Target, Shufflon protein B from Enterobacteriaceae (possibly a single domain): MKCQSGRWQKVGEGDVQVVSVTAEAWRFPSATAWCPAGKKVTGGGANCFTPGGSIWLVHSTPAGDNGWVATCDTTQNKYASIIVHALCR

Starting binder, a nanobody: DVQLVESGGGLVQAGGSLRLSCAASGFTFSDYNMYWGRQAPGKGREWVSGIIPYTGYTAYASSVKGRFTISRDNAKNTLYLQMNNLKPEDTALYYCARQEQASNYPGGRNEYHWGQGTQVTVSS

Backbone model:
């Protein structure tokens, strides 16, 4: 018997789209990653970076129901960077 | 329109105290990182203190740490700077600022919306 039209069932429901935004500033880089229209934020995070120094995440939280916002700080008087990721569905 | 209006400056003797206020309008105040900066005559603008929403995280320039306290009242849309044990080198025009969020496309450097400033003069 030949399968006339094997119909693959979709594995998983709903695609997750990752939106990422970078920012840099003296000491306090901050960014908001906004989900595209029609999608809701389901998670998020951030990565803080500064050359040769200590840096930490000060806050990381949903921005309403459609974005993710985060900020870093550093003890060094220098530039620092953040990448914020919103997981959108 | 975003507006930031500082008040509370004045002339004060060394060792004295002042409390600055920054009335904010035109945005959701409780959601923004807020800052104080200052500019002495003939100098560039210097960062003084910052406060991050929700967590209550505060930070200070080393020159003012232990003497200045930043706070915010979200119900009144007002940012404060309590300045104690003032010194002549604290003489400056003091500005509040809202950090502009870097957002989608293309990101980049954080920008700031600054108020007009309030003058603080500390005499010896």
């Amino acid at each position: 018997m030949k399968c006339q039209s094997g119909r693959w069932q979709k594995v998983g429901e709903g695609d997750v789209q990752v939106v990422s935004v970078t920012a840099e500033a003296w000491r306090f880089p901050s960014a908001t990653a906004w989900c595209p229209a029609g999608k809701k934020v389901t998670g998020g995070g951030a990565n803080c970076f500064t050359p040769g120094g200590s840096i930490w995440l000060v806050h990381s939280t949903p921005a309403g129901d459609n974005g993710w916002v985060a900020t870093c700080d550093t003890t060094q008087n220098k530039y620092a960077s953040i990448i914020v990721h919103a997981l959108c569905r | 329109d975003v507006q930031l209006v500082e008040s509370g400056g004045g002339l004060v003797q060394a060792g004295g105290s002042l409390r600055l206020s920054c009335a904010a309008s035109g945005f959701t105040f409780s959601d923004y990182n807020m800052y104080w900066g200052r500019q002495a005559p003939g100098k560039g603008r210097e960062w003084v203190s910052g406060i991050i929403p929700y967590t209550g995280y505060t930070a200070y320039a080393s020159s003012v740490k232990g003497r200045f306290t930043i706070s915010r009242d979200n119900a009144k849309n007002t940012l404060y700077l309590q300045m104690n044990n003032l010194k002549p080198e604290d003489t400056a025009l003091y500005y509040c600022a809202r950090q502009e969020q870097a957002s989608n496309y293309p990101g980049g450097r954080n920008e700031y919306h600054w108020g007009q400033g309030t003058q603080v003069t500390v005499s010896s």

The site is mostly beta strand, with residues numbered sequentially along each chain and not by an antibody scheme. The binder's CDR3 makes backbone hydrogen bonds to target Thr22, Glu24, Thr32 and Trp34, while CDR2 covers target Val58, His59 and Asp73. Target Phe28, on a short loop, meets binder Tyr35, Trp47 and Ala59. All structures and binding changes here are computed predictions, unconfirmed by measurement.

In the first candidate, R109L with N110V sharply reduces predicted binding. In the starting CDR3, Arg109 forms a salt bridge with target Glu24 and rests against target Tyr79, while Asn110 hydrogen-bonds to the target backbone at Glu24 and Ser30. The candidate cannot be placed reliably on the target. Hydrophobic side chains plausibly suit this polar patch poorly, but the two swaps cannot be judged separately.

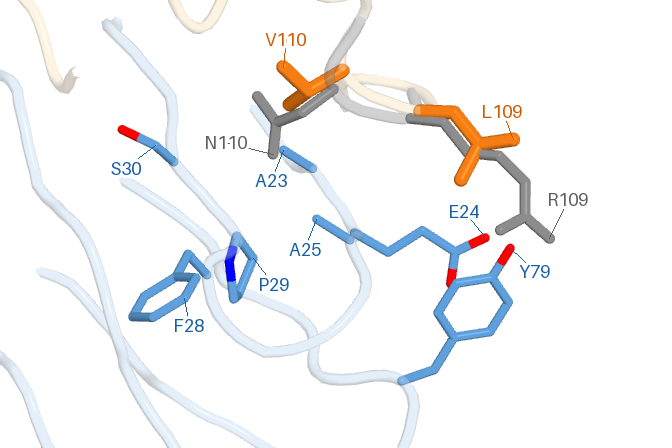
R109L and N110V overlaid on the earlier pose near target Glu24, Ser30 and Tyr79, with old side chains gray, new ones orange and target residues blue. Dashes in these pictures mark polar contacts in a single prediction; the discussion ignores those that don't recur across predictions.

The binder is changed by Y57F and N104V. What follows for modelled binding is severe impairment. Tyr57 in CDR2 lies against target Val58 and hydrogen-bonds to target Asp73. Asn104 in CDR3 touches target Val21 and Trp34, bonding to the latter's backbone. Both swaps remove polar groups, which may explain why no convincing complex emerges.

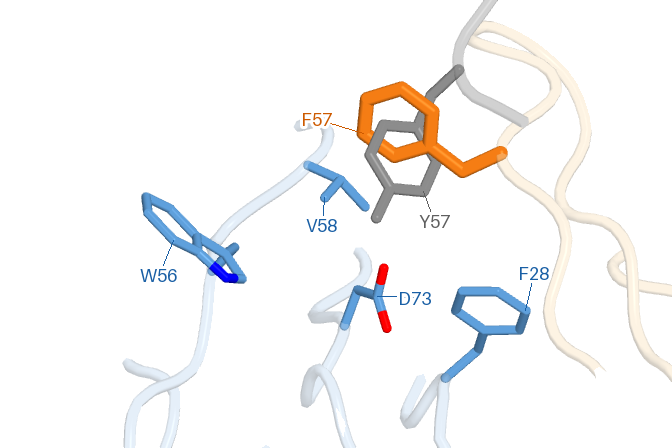
Y57F beside target Phe28, Trp56, Val58 and Asp73.

When it comes to Y35H, predicted binding stays about where it was. Histidine at this CDR1 position meets target Phe28 as tyrosine does, suggesting that either ring can serve. Binder Trp47 gains contact with target Trp26, and binder Ala102 with target Ala23, without a net benefit. The starting sequence remains the working design.

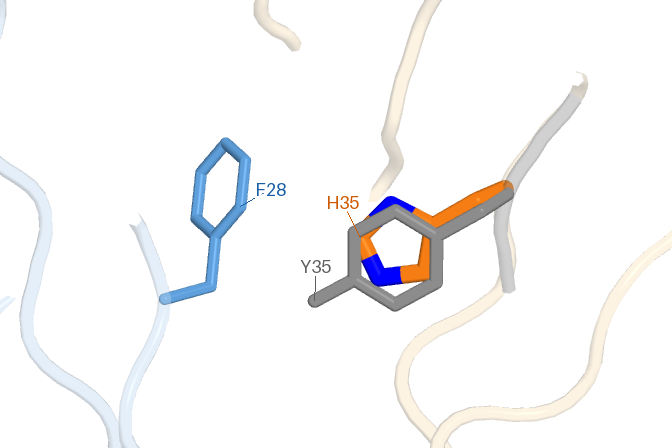
Y35H next to target Phe28.

With A102T and G108N, affinity will probably decrease. Both CDR3 residues pair with target strands through their backbones, Ala102 with target Thr32 and Gly108 with target Thr22 and Glu24. The candidate's placement is uncertain, but larger side chains could hinder the close approach that such pairing needs.

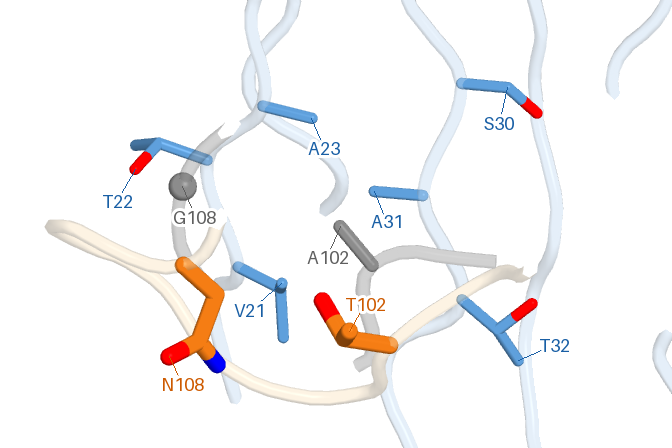
A102T and G108N overlaid on the earlier pose, by target Thr22, Ala31 and Thr32.

Introduced alone, Y57F gives a predicted affinity that is badly compromised, with no dependable bound structure. Phenylalanine keeps the ring and lacks only the hydroxyl, so the hydrogen bond to target Asp73 is the likely loss. This swap would be enough to explain the earlier result with N104V, whose own effect remains unknown.

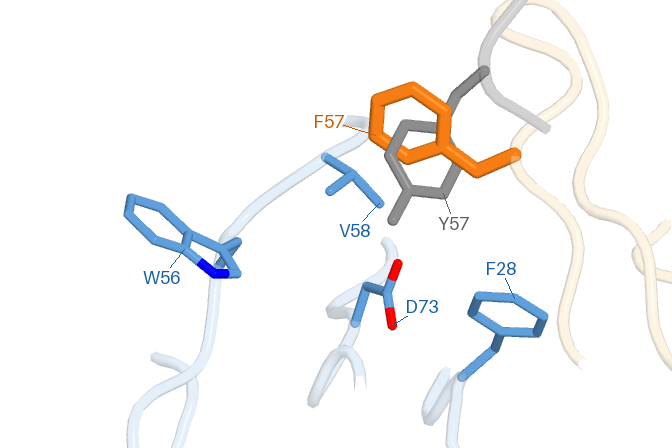
Y57F with target Val58 and Asp73 among its neighbours.

Computed binding with R109V worsens, and the binder finds no well-defined position. Valine has no charge to pair with target Glu24 and probably too little reach for target Tyr79. Because this swap comes alone, it supports a role for the long, positive arginine side chain itself.

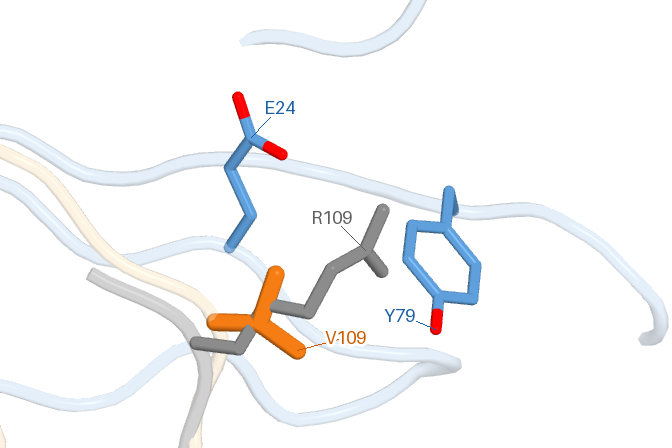
R109V near target Glu24 and Tyr79.

In this binder, Y35D with Y112H reduces predicted binding. Binder Tyr35 contacts target Phe28, whereas Tyr112 in CDR3 only grazes target Ala25. The new contacts cannot be read with confidence. A short, charged aspartate seems a poorer partner for a phenyl ring than tyrosine or histidine, although Y112H may share the cost.

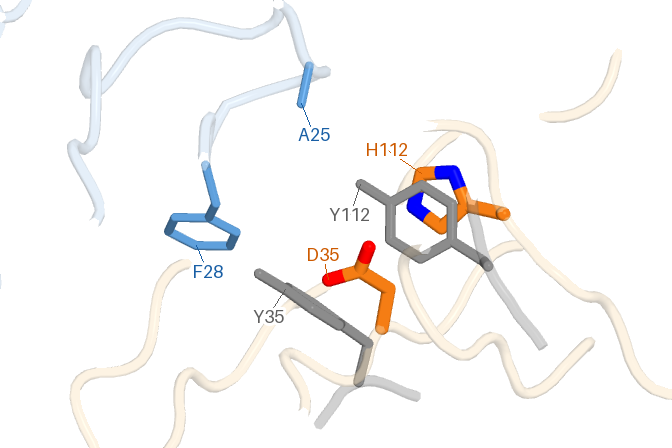
Y35D and Y112H with target Ala25 and Phe28.

The next candidate carries Y35F and A59I, and what follows for modelled binding is impairment. Binder Tyr35 and Ala59, the latter in CDR2, both border target Phe28. Isoleucine may crowd that ring, or position 35 may need the polar group that tyrosine and histidine both offer. Without a trustworthy complex or either swap alone, the question stays open.

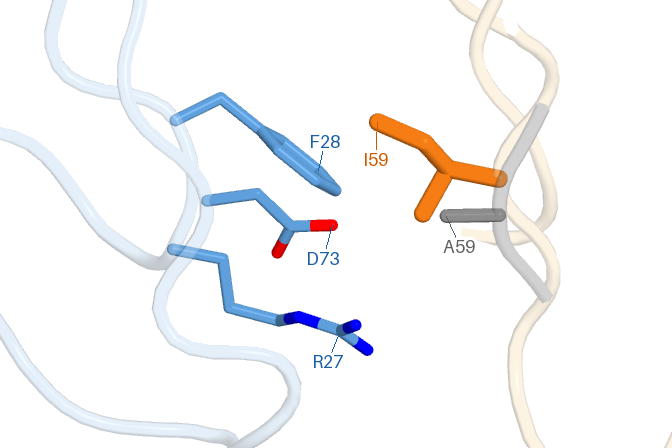
A59I near target Arg27, Phe28 and Asp73.

As for G108I with N110K, binding is expected to get worse. Binder Gly108 and Asn110 both hold the backbone of target Glu24, and Asn110 also reaches target Ala25 and Ser30. No reliable arrangement is found for the candidate. A branched residue replacing glycine might distort this stretch, and lysine might fit it poorly. The working design is still the starting sequence.

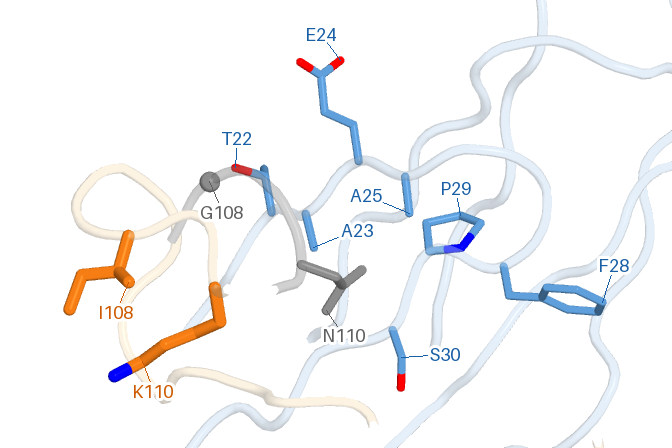
G108I and N110K overlaid on the earlier pose, along target Thr22 to Ala25 and Ser30.

In the event of P106N, affinity will probably increase. Neither residue at this CDR3 position keeps a lasting contact with the target, so the effect appears indirect. Binder Asn104 gains contacts with target Val19 and Ala33, and binder Tyr105 with target Trp34. Meanwhile binder Asn33 loses its hydrogen bond to target Thr71, and binder Trp47 and Ile52 part from target Phe28 and His59, respectively. Removing proline's constraint may let the loop settle better against the strands. P106N enters the working design.

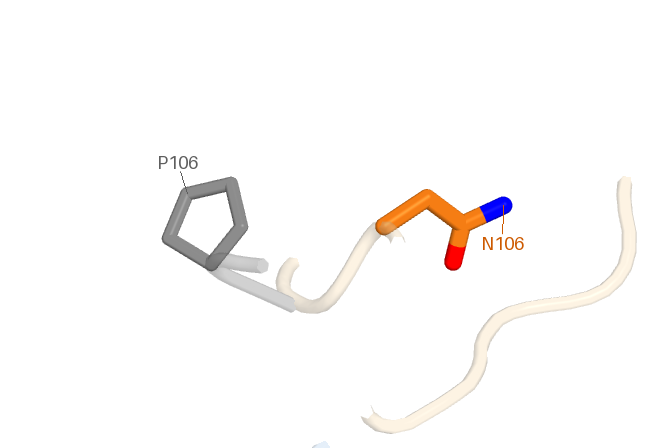
P106N with the two binders superimposed and no target residue near enough to draw.

Introduced together, A102P and S103T give a predicted affinity that is compromised. Binder Pro102 keeps the backbone bond to target Thr32 but trades target Ala31 for Ala23. Binder Thr103 leans on target Trp34, which serine only brushes. Elsewhere, binder Asn33 gains hydrogen bonds and Trp47 regains target Phe28, but binder Ile52 and Tyr57 lose that ring and binder Asn104 loses its packing against target Trp34. The losses at these aromatics may outweigh the gains, and neither swap is kept.

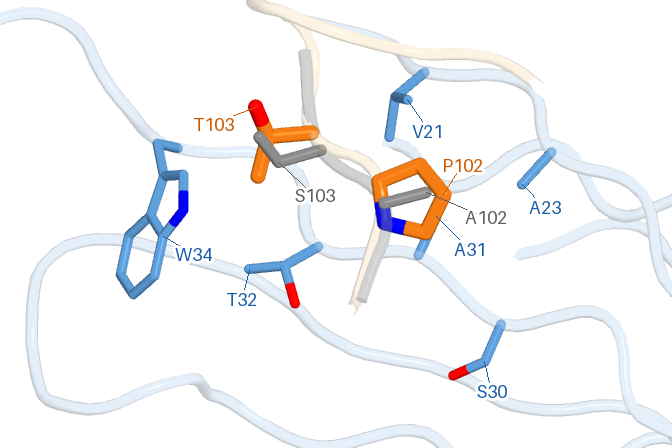
A102P and S103T among target Ala23, Ala31, Thr32 and Trp34.

Modelled binding with N104Y and Y112M worsens greatly. In the working design, Asn104 nestles against target Val19, Ala33 and Trp34 and bonds to the target backbone at Thr32 and Trp34. Binder Tyr112 by now hydrogen-bonds to the backbone of target Trp26. Tyrosine may be too large at 104, and methionine has no hydroxyl to offer at 112, but the candidate yields no credible structure to check either idea.

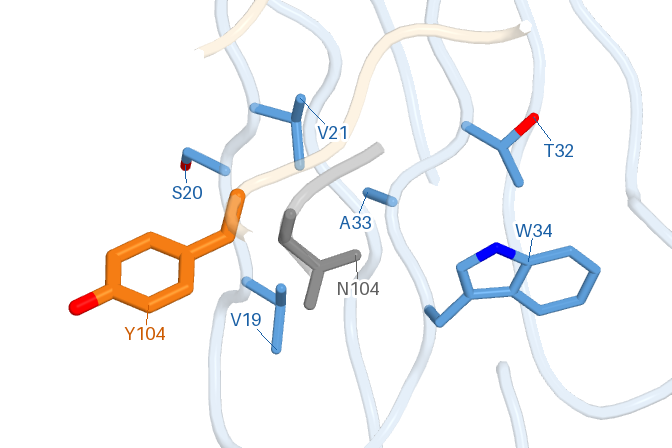
N104Y beside target Val19, Thr32, Ala33 and Trp34.

In this binder, Y54R with N110Q boosts predicted binding. Position 54 in CDR2 has no persistent target contact just before or after the swap. Binder Gln110 retains asparagine's contact with target Ala25 and its bond to the target Ser30 backbone. It adds packing against target Ala23 and Ser30 and recovers the backbone bond to target Glu24. Nearby, binder Gly108 pairs again with target Thr22, and binder Arg109 lies against target Glu24. The longer amide plausibly seats this stretch better, though its effect is not isolated. Both swaps are carried forward.

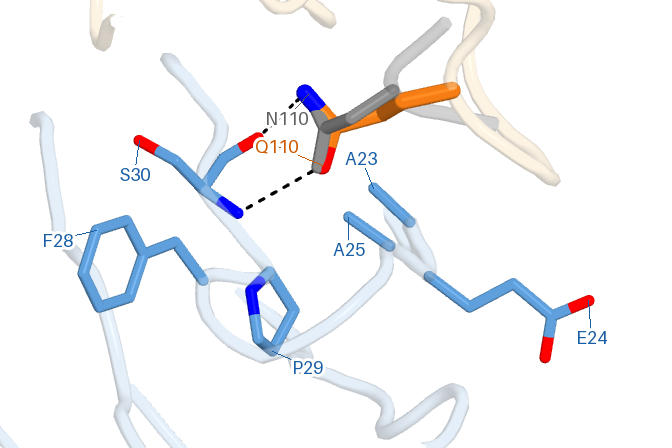
N110Q with target Ala23, Glu24, Ala25 and Ser30.

The binder is changed by Y35H and S103D, and the predicted result is enhancement. Binder His35 meets target Phe28, whereas Tyr35 in the working design only skims target Trp26. Binder Asp103 turns serine's faint contacts into packing against target Thr32 and Trp34, with a hydrogen bond to the tryptophan, for which a carboxylate is a good acceptor. The earlier neutral result for Y35H points toward S103D, although that comparison has a different background. Both join the working design.

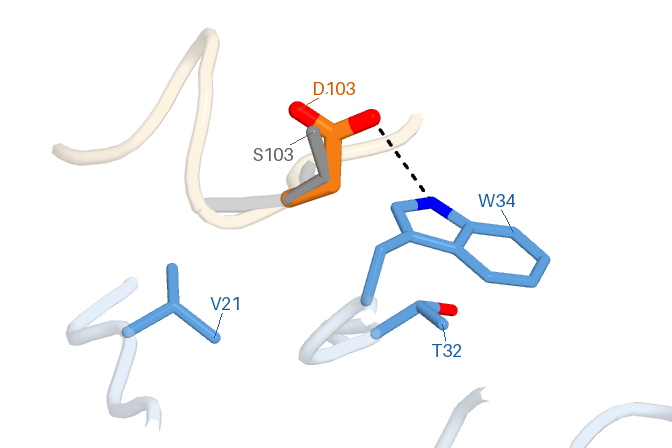
S103D near target Val21, Thr32 and Trp34.

When it comes to I52E with G107R, computed binding stays roughly where it was. Binder Ile52 touches target Phe28, Val58 and Thr71, of which glutamate keeps Thr71 while adding a hydrogen bond to target His59. Binder Arg107 reaches target Val21 and the Ser20 backbone, where glycine makes little contact. Binder Arg54 picks up target Val69, but binder Asn104 loses target Val19, Ala33 and the bond to Thr32. Gains and losses seem to cancel, and the pair is left out.

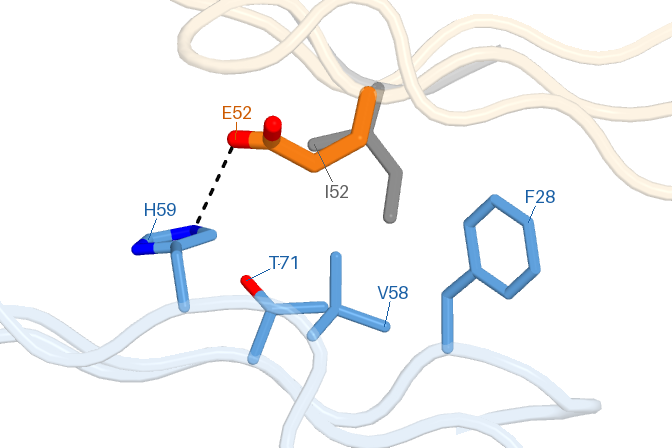
I52E among target Phe28, Val58, His59 and Thr71.

With P53A and G107P, affinity is expected to increase. Binder position 53 stays off the target, and position 107 only skirts target Val21 and Thr22 with either residue, so direct contacts do not explain the result. Binder Arg54 now rests on target His59 and Val69, while binder Asn104 loses target Ala33. Freeing CDR2 or stiffening CDR3 could be responsible. Both swaps are kept.

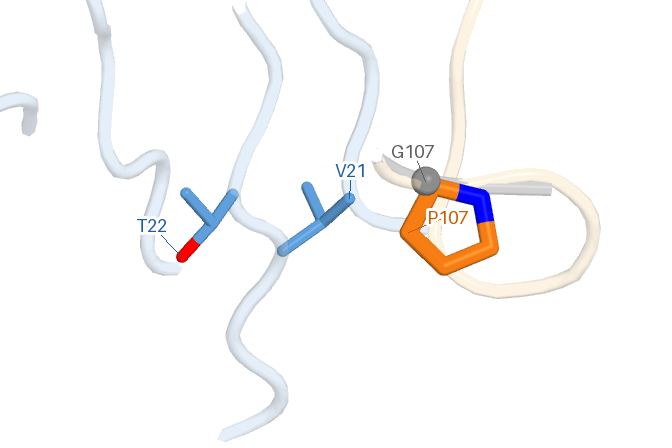
G107P beside target Val21 and Thr22.

The best design overall carries Y35H, P53A, Y54R, S103D, P106N, G107P and N110Q. It is predicted to bind far better than the start, through a confidently modelled interface.

Its sequence: DVQLVESGGGLVQAGGSLRLSCAASGFTFSDYNMHWGRQAPGKGREWVSGIIARTGYTAYASSVKGRFTISRDNAKNTLYLQMNNLKPEDTALYYCARQEQADNYNPGRQEYHWGQGTQVTVSS

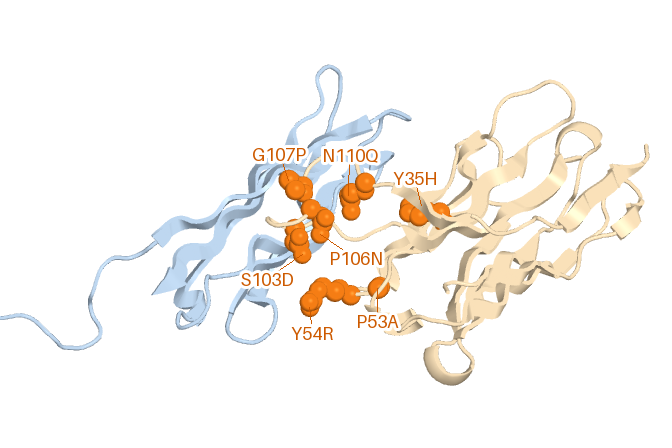
The final complex, with the target pale blue, the binder pale orange and side chains that differ from the start as orange spheres.

The predictions favor a binder whose CDR3 follows the target's strands, with backbone bonds from Ala102 and Asn104 to target Thr32, and from Gly108 and Gln110 to the target's Thr22 to Glu24 stretch. The clearest side-chain needs are tyrosine at binder 57, for target Asp73, and arginine at binder 109, for target Glu24. Target Phe28 is well served by a polar ring at binder 35 alongside Ile52, Tyr57 and a small Ala59. Paired swaps also support aspartate at binder 103 facing target Trp34 and glutamine at binder 110 facing target Ser30.

The predictions argue against removing the hydroxyl at binder 57 or making 109 hydrophobic. Less certainly, since those swaps come in pairs, they discourage extra bulk at binder 59, 102, 104 and 108, aspartate at 35, and replacing Tyr112. Loop positions with little target contact also deserve attention: the favored binder has asparagine at 106, together with alanine at 53 and proline at 107, probably because of how they position their neighbours.